Client: My target is the thiosulfate sulfurtransferase GlpE: MSSYKQISVEETKEMISSDIYLLDIRDKSSYSSSHISGAIHVSNESIDEFVANADKDKKTIIYCYKGISSRDAAQYFFDIGFKDVFSMQGGYEMWVDSDV

The starting binder is a nanobody: EVQLLESGGGEVQPGGSLRLSCAASGFTVSDYTMSWYRQAPGKQREWVSVILRNDVTNYAESVKGRFTISRDNAKNTLYLQMSSLRAEDTAVYYCAKYVYGEALGITPYWGQGTLVTVKP

Predicted complex (target, then binder):
């Protein structure tokens, strides 16, 4: 069986200097207020353009507020052909908590 | 009321071709990302192909070069043209409409399925 994978905040920190996609799927206001450095905001309006131009072999890490809705998004990206897709456990909330 | 009605399944010899149709009602197919999935007996449902709202397509590795996804906006219908069929392509084929929620919540809405049987 093939599916997306879960990834921890600690594992994400180790990968973010690599050539990856880091996708923030929270609402635009939340993203604009603060987000993980290098994260790309993906919304209902931008997802088709992002997917059309993306290198689908590139590792892709998706995060939301708490790590729940990013699971569904990760499954979608996997289903449409992304080869290596992760949902970050704990979301942006856990990322912020872990950094200080 | 959204409906997806798959048709065109049937029995075929190895190396044969079929075209599956998915007639949509209650929405316009070109406004949504649409896909085909399949489920062989005793197996999990697996993705086959996708067509995005901007007409970009992609395929599972197992069907690349043999299957083509397309749509006809005048008939509001999604198609899967299958060629060079093999026994392992035997499955119930489903079309799916993706629905986008708030803060990028994405869920599929499924059709009823159409059976494709490739005789050994």

Where does it sit?

Consultant: The structures and outcomes here are all computed, and none has been measured. Numbering runs sequentially along each chain, with no antibody scheme. The nanobody covers two helical stretches of the target, around Ile47 to Ala52 and Tyr76 to Ile80, plus nearby loops. CDR3 meets the target's Asn44, Ile47 and Tyr76, CDR2 reaches Asp48, Val51 and Ile80, and the framework hydrogen-bonds to Asp79.

Client: In the binder's CDR1, Thr33 rests on target Tyr76 and hydrogen-bonds to it. What does T33L do to the strength of the complex?

Consultant: It is predicted to weaken it, and no reliable pose emerges. Leucine lacks the hydroxyl for that bond and may be too bulky beside the ring.

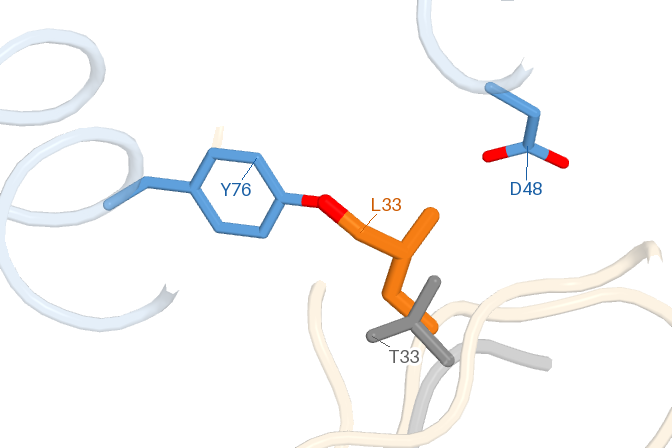
T33L near target Asp48 and Tyr76, with the old side chain in gray, the new one in orange and target residues in blue. Only one of the repeated predictions is pictured each time, with dashes for its possible hydrogen bonds; the description keeps to bonds found in a majority of the models.

Client: Binder Ile106, in CDR3, also lies against target Tyr76. Which way does I106T shift affinity?

Consultant: Downward, by the prediction, with the binder's placement uncertain. The smaller, more polar threonine probably covers the aromatic ring less well.

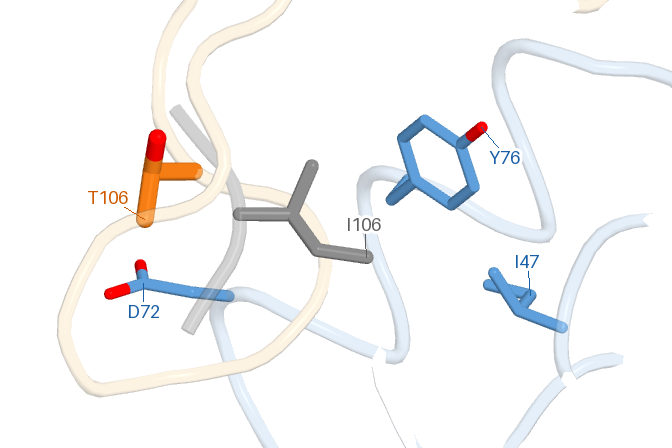
I106T with target Ile47, Asp72 and Tyr76.

Client: Leu104 in CDR3 nestles among target Ile25, Val42, Ser43, Asn44 and Ile47. Any binding penalty from L104Q?

Consultant: None is predicted, and no bonus either, so leucine stays. This partly polar patch may accept an amide, but the pose is too uncertain to show how.

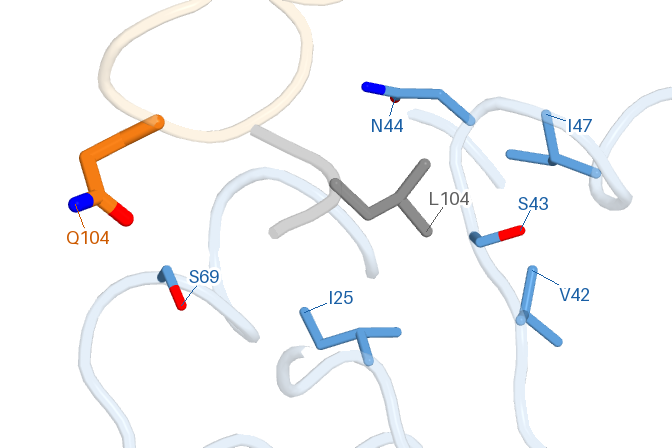
L104Q laid onto the earlier pose, among target Ile25, Val42, Ser43, Asn44 and Ile47.

Client: Tyr100 in CDR3 touches target Asn44, Ile47 and Tyr76, and hydrogen-bonds to that tyrosine. Is Y100T worth it?

Consultant: Probably not, as binding is predicted to fall. There is no dependable pose, but threonine is likely too short to fill the space the ring occupies.

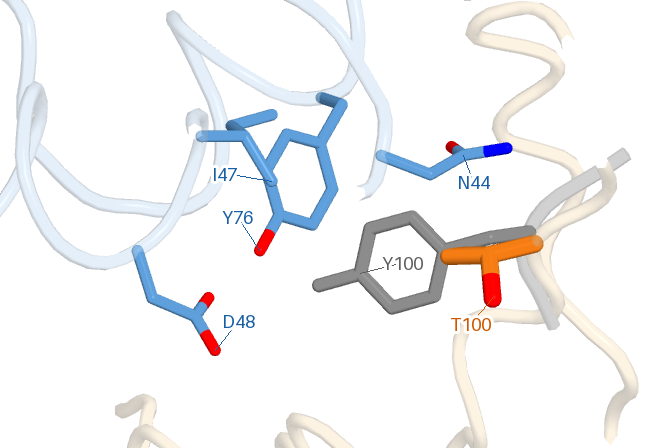
Y100T with target Asn44, Ile47, Asp48 and Tyr76.

Client: Val56 in CDR2 contacts target Ala52. Does V56M make this a weaker binder?

Consultant: Not weaker, just equivalent in the prediction. Methionine still meets Ala52, so its extra length seems to add little. A backbone hydrogen bond appears between binder Leu104 and target Ile25, but the starting sequence remains the working design.

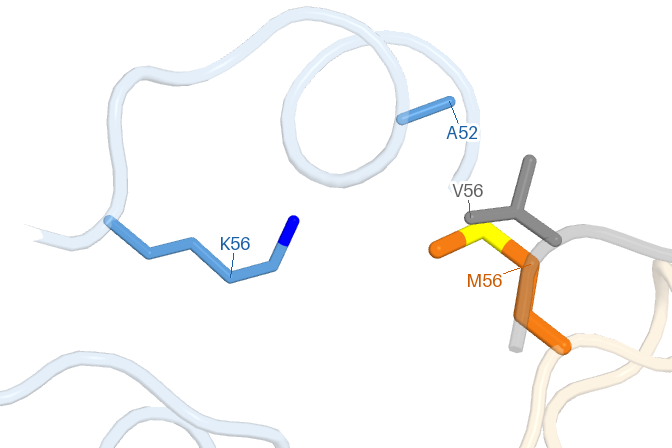
V56M beside target Ala52 and Lys56.

Client: Back to binder Tyr100, with its ring against target Asn44, Ile47 and Tyr76 and its hydrogen bond to Tyr76. What does Y100F do to the complex?

Consultant: It strengthens it, according to the prediction, and Y100F joins the working design. Phenylalanine keeps the same packing partners without the bond to Tyr76. The ring seems to be what matters, and the hydroxyl may cost more to pull out of water than its bond repays.

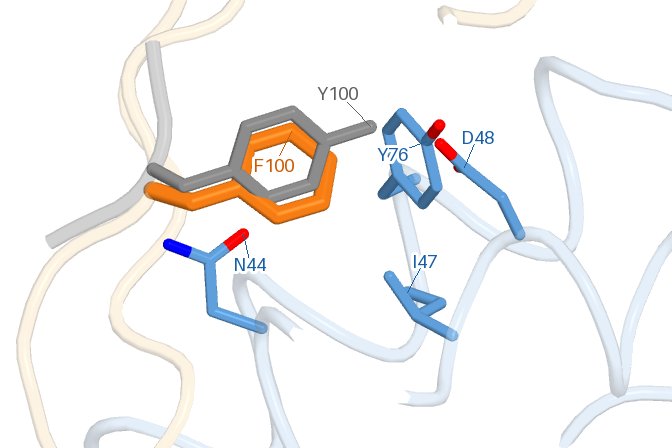
Y100F with target Asn44, Ile47, Asp48 and Tyr76.

Client: In this working design, binder Ile106 touches target Ala73 as well as Tyr76. Where does I106T move affinity now?

Consultant: Predicted affinity drops again, and the pose is unsettled. The same result in both backgrounds suggests that this spot needs a larger nonpolar surface than threonine offers.

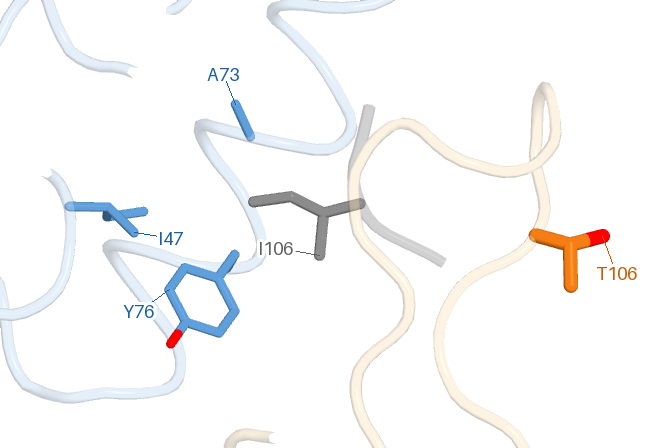
I106T laid onto the earlier pose, near target Ile47, Ala73 and Tyr76.

Client: Any penalty from I106L, at that same contact with target Ala73 and Tyr76?

Consultant: Yes, a penalty is predicted, with no trustworthy pose. Leucine matches isoleucine in size and is similarly hydrophobic, but it branches farther from the backbone, so shape probably counts here too.

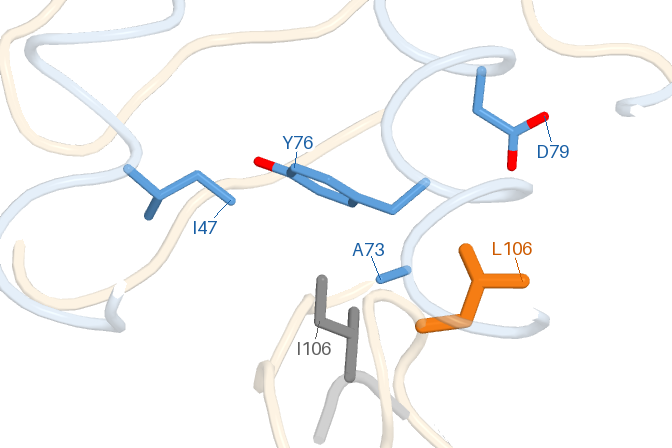
I106L laid onto the earlier pose, near target Ile47, Ala73, Tyr76 and Asp79.

Client: Asn54 in CDR2 only grazes target Asp48, Glu49 and Ala52. Is N54F worth making?

Consultant: Probably not, since weaker binding is expected. Phenylalanine finds no lasting contact with the target. A large nonpolar ring may be ill suited to this acidic edge, though the contacts don't really explain the loss.

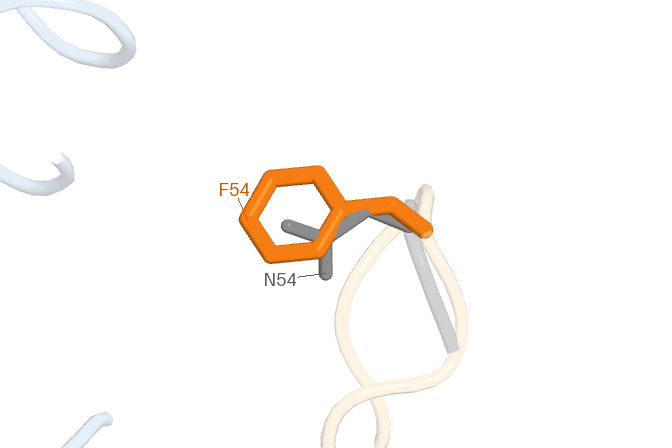
N54F with the old binder laid onto the new pose, and no target residue close enough to draw.

Client: Binder Phe100 sits against target Asn44, Ile47 and Tyr76. Would F100H give a weaker binder?

Consultant: Yes, weaker as modelled, and its position on the target is unclear. Histidine is aromatic but smaller and more polar, which likely makes it a poorer partner for Ile47 and Tyr76.

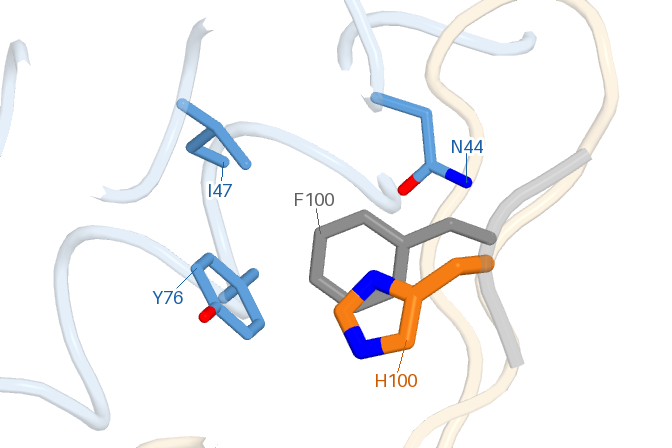
F100H with target Asn44, Ile47 and Tyr76.

Client: Binder Leu104 now contacts target Ile25, Val42, Ser43 and Ile47. How does L104H affect the strength of the complex?

Consultant: The computed effect is a weakening, without a reliable pose. Since glutamine is about neutral in the starting design, polarity alone is an unlikely cause. A rigid ring may fit less easily than a flexible chain.

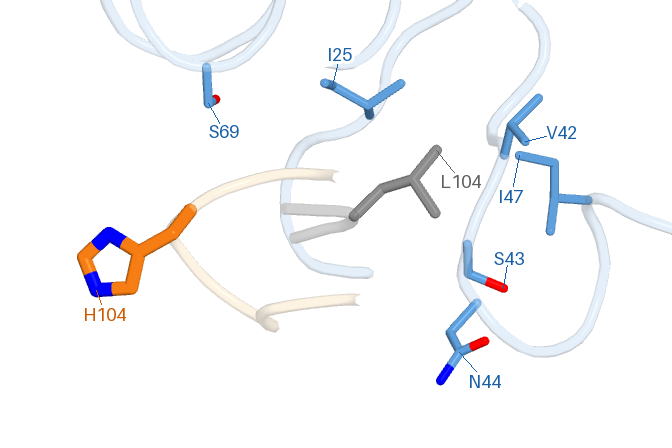
L104H laid onto the earlier pose, among target Ile25, Val42, Ser43, Asn44 and Ile47.

Client: In which direction does I106K shift affinity, given that the binder's isoleucine leans on target Ala73 and Tyr76?

Consultant: Sharply downward, the prediction says. No clear pose is available, but burying lysine's charge against a methyl group and an aromatic ring would probably be costly.

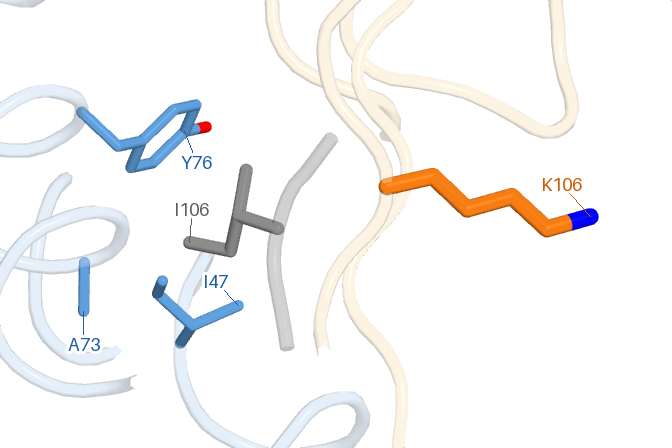
I106K laid onto the earlier pose, near target Ile47, Ala73 and Tyr76.

Client: Asn58 in CDR2 hydrogen-bonds to the backbone of target Ile80. Is there a penalty for N58F?

Consultant: None. It's a large predicted bonus, and N58F is carried forward with Y100F. The ring gives up that bond and lies against target Val51, Ala52 and Lys56. Binder Val56 also gains contact with Ala52, while binder Thr33 loses its hydrogen bond to target Tyr76. Covering more nonpolar surface, perhaps including the lysine's carbon chain, seems to outweigh the lost bonds.

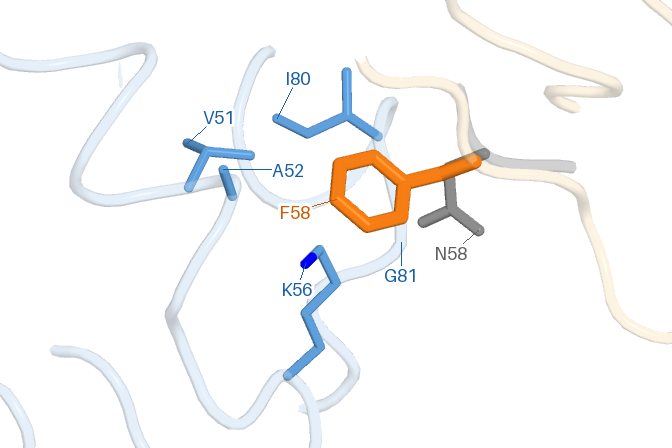
N58F with target Val51, Ala52, Lys56, Ile80 and Gly81.

Client: Binder Phe100 still meets target Asn44, Ile47 and Tyr76, and its backbone now hydrogen-bonds to Asn44. I'm thinking about F100R. Worth it?

Consultant: Probably not, because binding is predicted to fall steeply. Arginine only brushes Asn44. Binder Leu104 picks up contact with that residue, but binder Arg53 loses a hydrogen bond to it, and binder Ala103 and Ile106 part from target Arg26 and Ala73, respectively. That suggests the ring also steadies its neighbors.

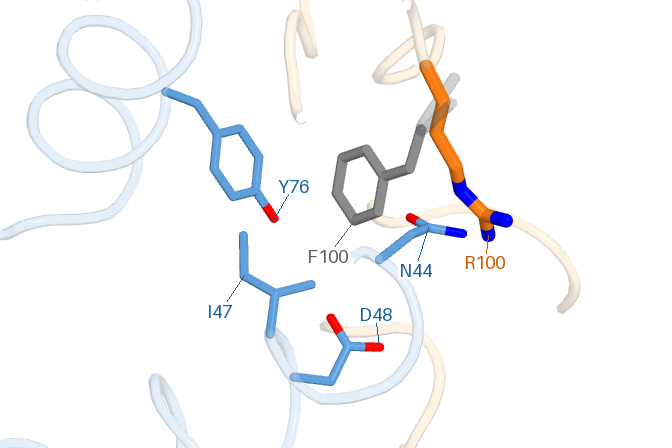
F100R with target Asn44, Ile47, Asp48 and Tyr76.

Client: Binder Asn54 still just skims target Asp48, Glu49 and Ala52. Does N54G weaken binding?

Consultant: No, it is expected to be about equivalent, and asparagine stays. Glycine makes no consistent contact, and binder Arg53 loses its backbone hydrogen bond to Asp48. The asparagine side chain apparently contributes little.

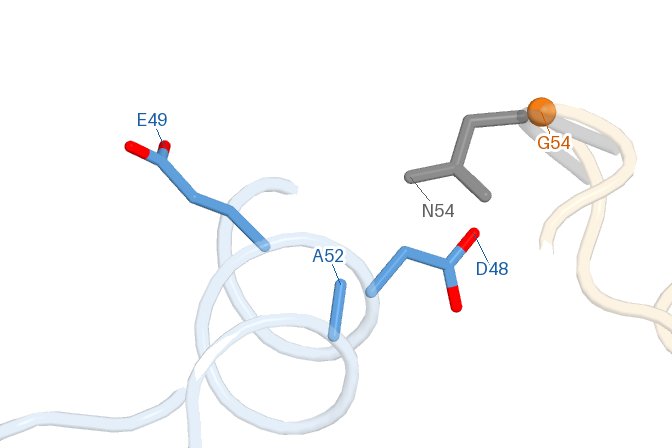
N54G near target Asp48, Glu49 and Ala52.

Client: What does I106H do to the complex, where binder Ile106 covers target Ala73 and Tyr76?

Consultant: It weakens it greatly in the prediction. Histidine loses that packing and makes only a glancing contact with target Asp72. As with the other replacements, isoleucine's combination of shape and hydrophobicity seems hard to match.

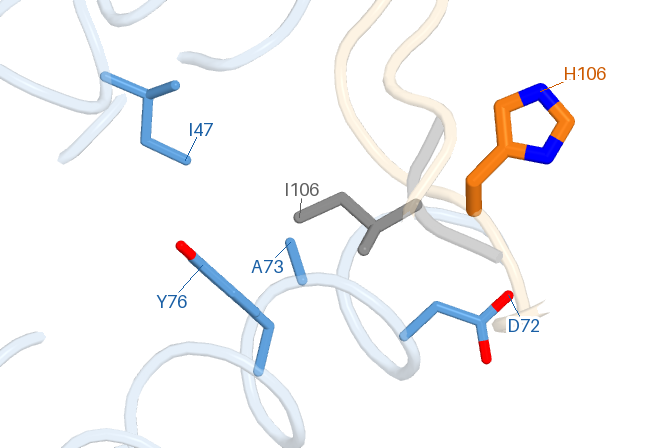
I106H with target Ile47, Asp72, Ala73 and Tyr76.

Client: Tyr98 in CDR3 rests against target Tyr76. Which way does Y98W move affinity?

Consultant: Upward, as computed, so Y98W enters the working design. Tryptophan keeps the contact with Tyr76, while binder Phe58 loses its contact with target Ala52. The broader ring may cover Tyr76 better, though the contacts alone don't establish why it helps.

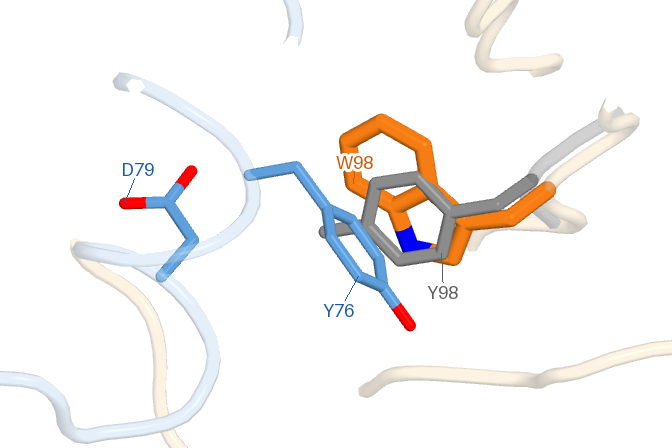
Y98W beside target Tyr76 and Asp79.

Client: Which design comes out best overall?

Consultant: The one carrying N58F, Y98W and Y100F. It is predicted to bind far better than the start, and its interface is modelled with confidence. Its sequence is: EVQLLESGGGEVQPGGSLRLSCAASGFTVSDYTMSWYRQAPGKQREWVSVILRNDVTFYAESVKGRFTISRDNAKNTLYLQMSSLRAEDTAVYYCAKWVFGEALGITPYWGQGTLVTVKP

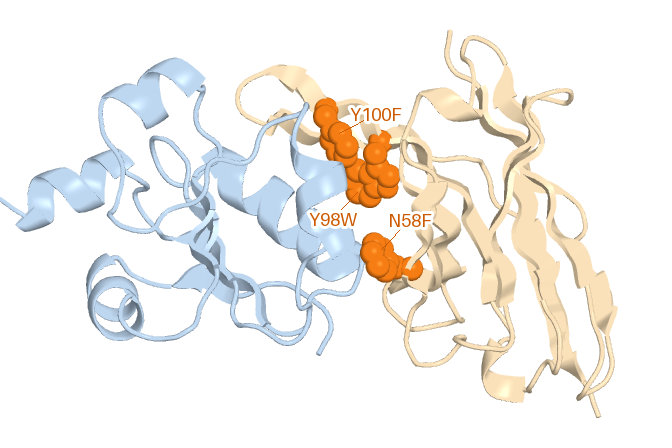
The final complex, with the target in pale blue, the binder in pale orange and the side chains changed by N58F, Y98W and Y100F as orange spheres.

Client: So what does this target want from a binder?

Consultant: The predictions favor well-fitted nonpolar side chains around the target's Tyr76 and Ile47. On the binder, that means tryptophan at 98, phenylalanine at 100 and isoleucine at 106, where even leucine falls short. Binder Leu104 covers the patch by target Ile25, where glutamine seems tolerated and histidine is disfavored. The largest predicted gain comes from binder Phe58, against target Val51 and Lys56.

Around this core, binder Arg53 forms a salt bridge with target Asp48, binder Tyr37 and Trp47 hydrogen-bond to target Asp79, and binder Val50 and Leu52 meet target Ile80 and Val51. No design changes these residues, so their importance is inferred from the structure alone.

The predictions argue against smaller polar or positively charged side chains at binder positions 100 and 106, leucine at 33 and phenylalanine at 54. They favor aromatic rings that have target surface to lie on, even at the price of a hydrogen bond.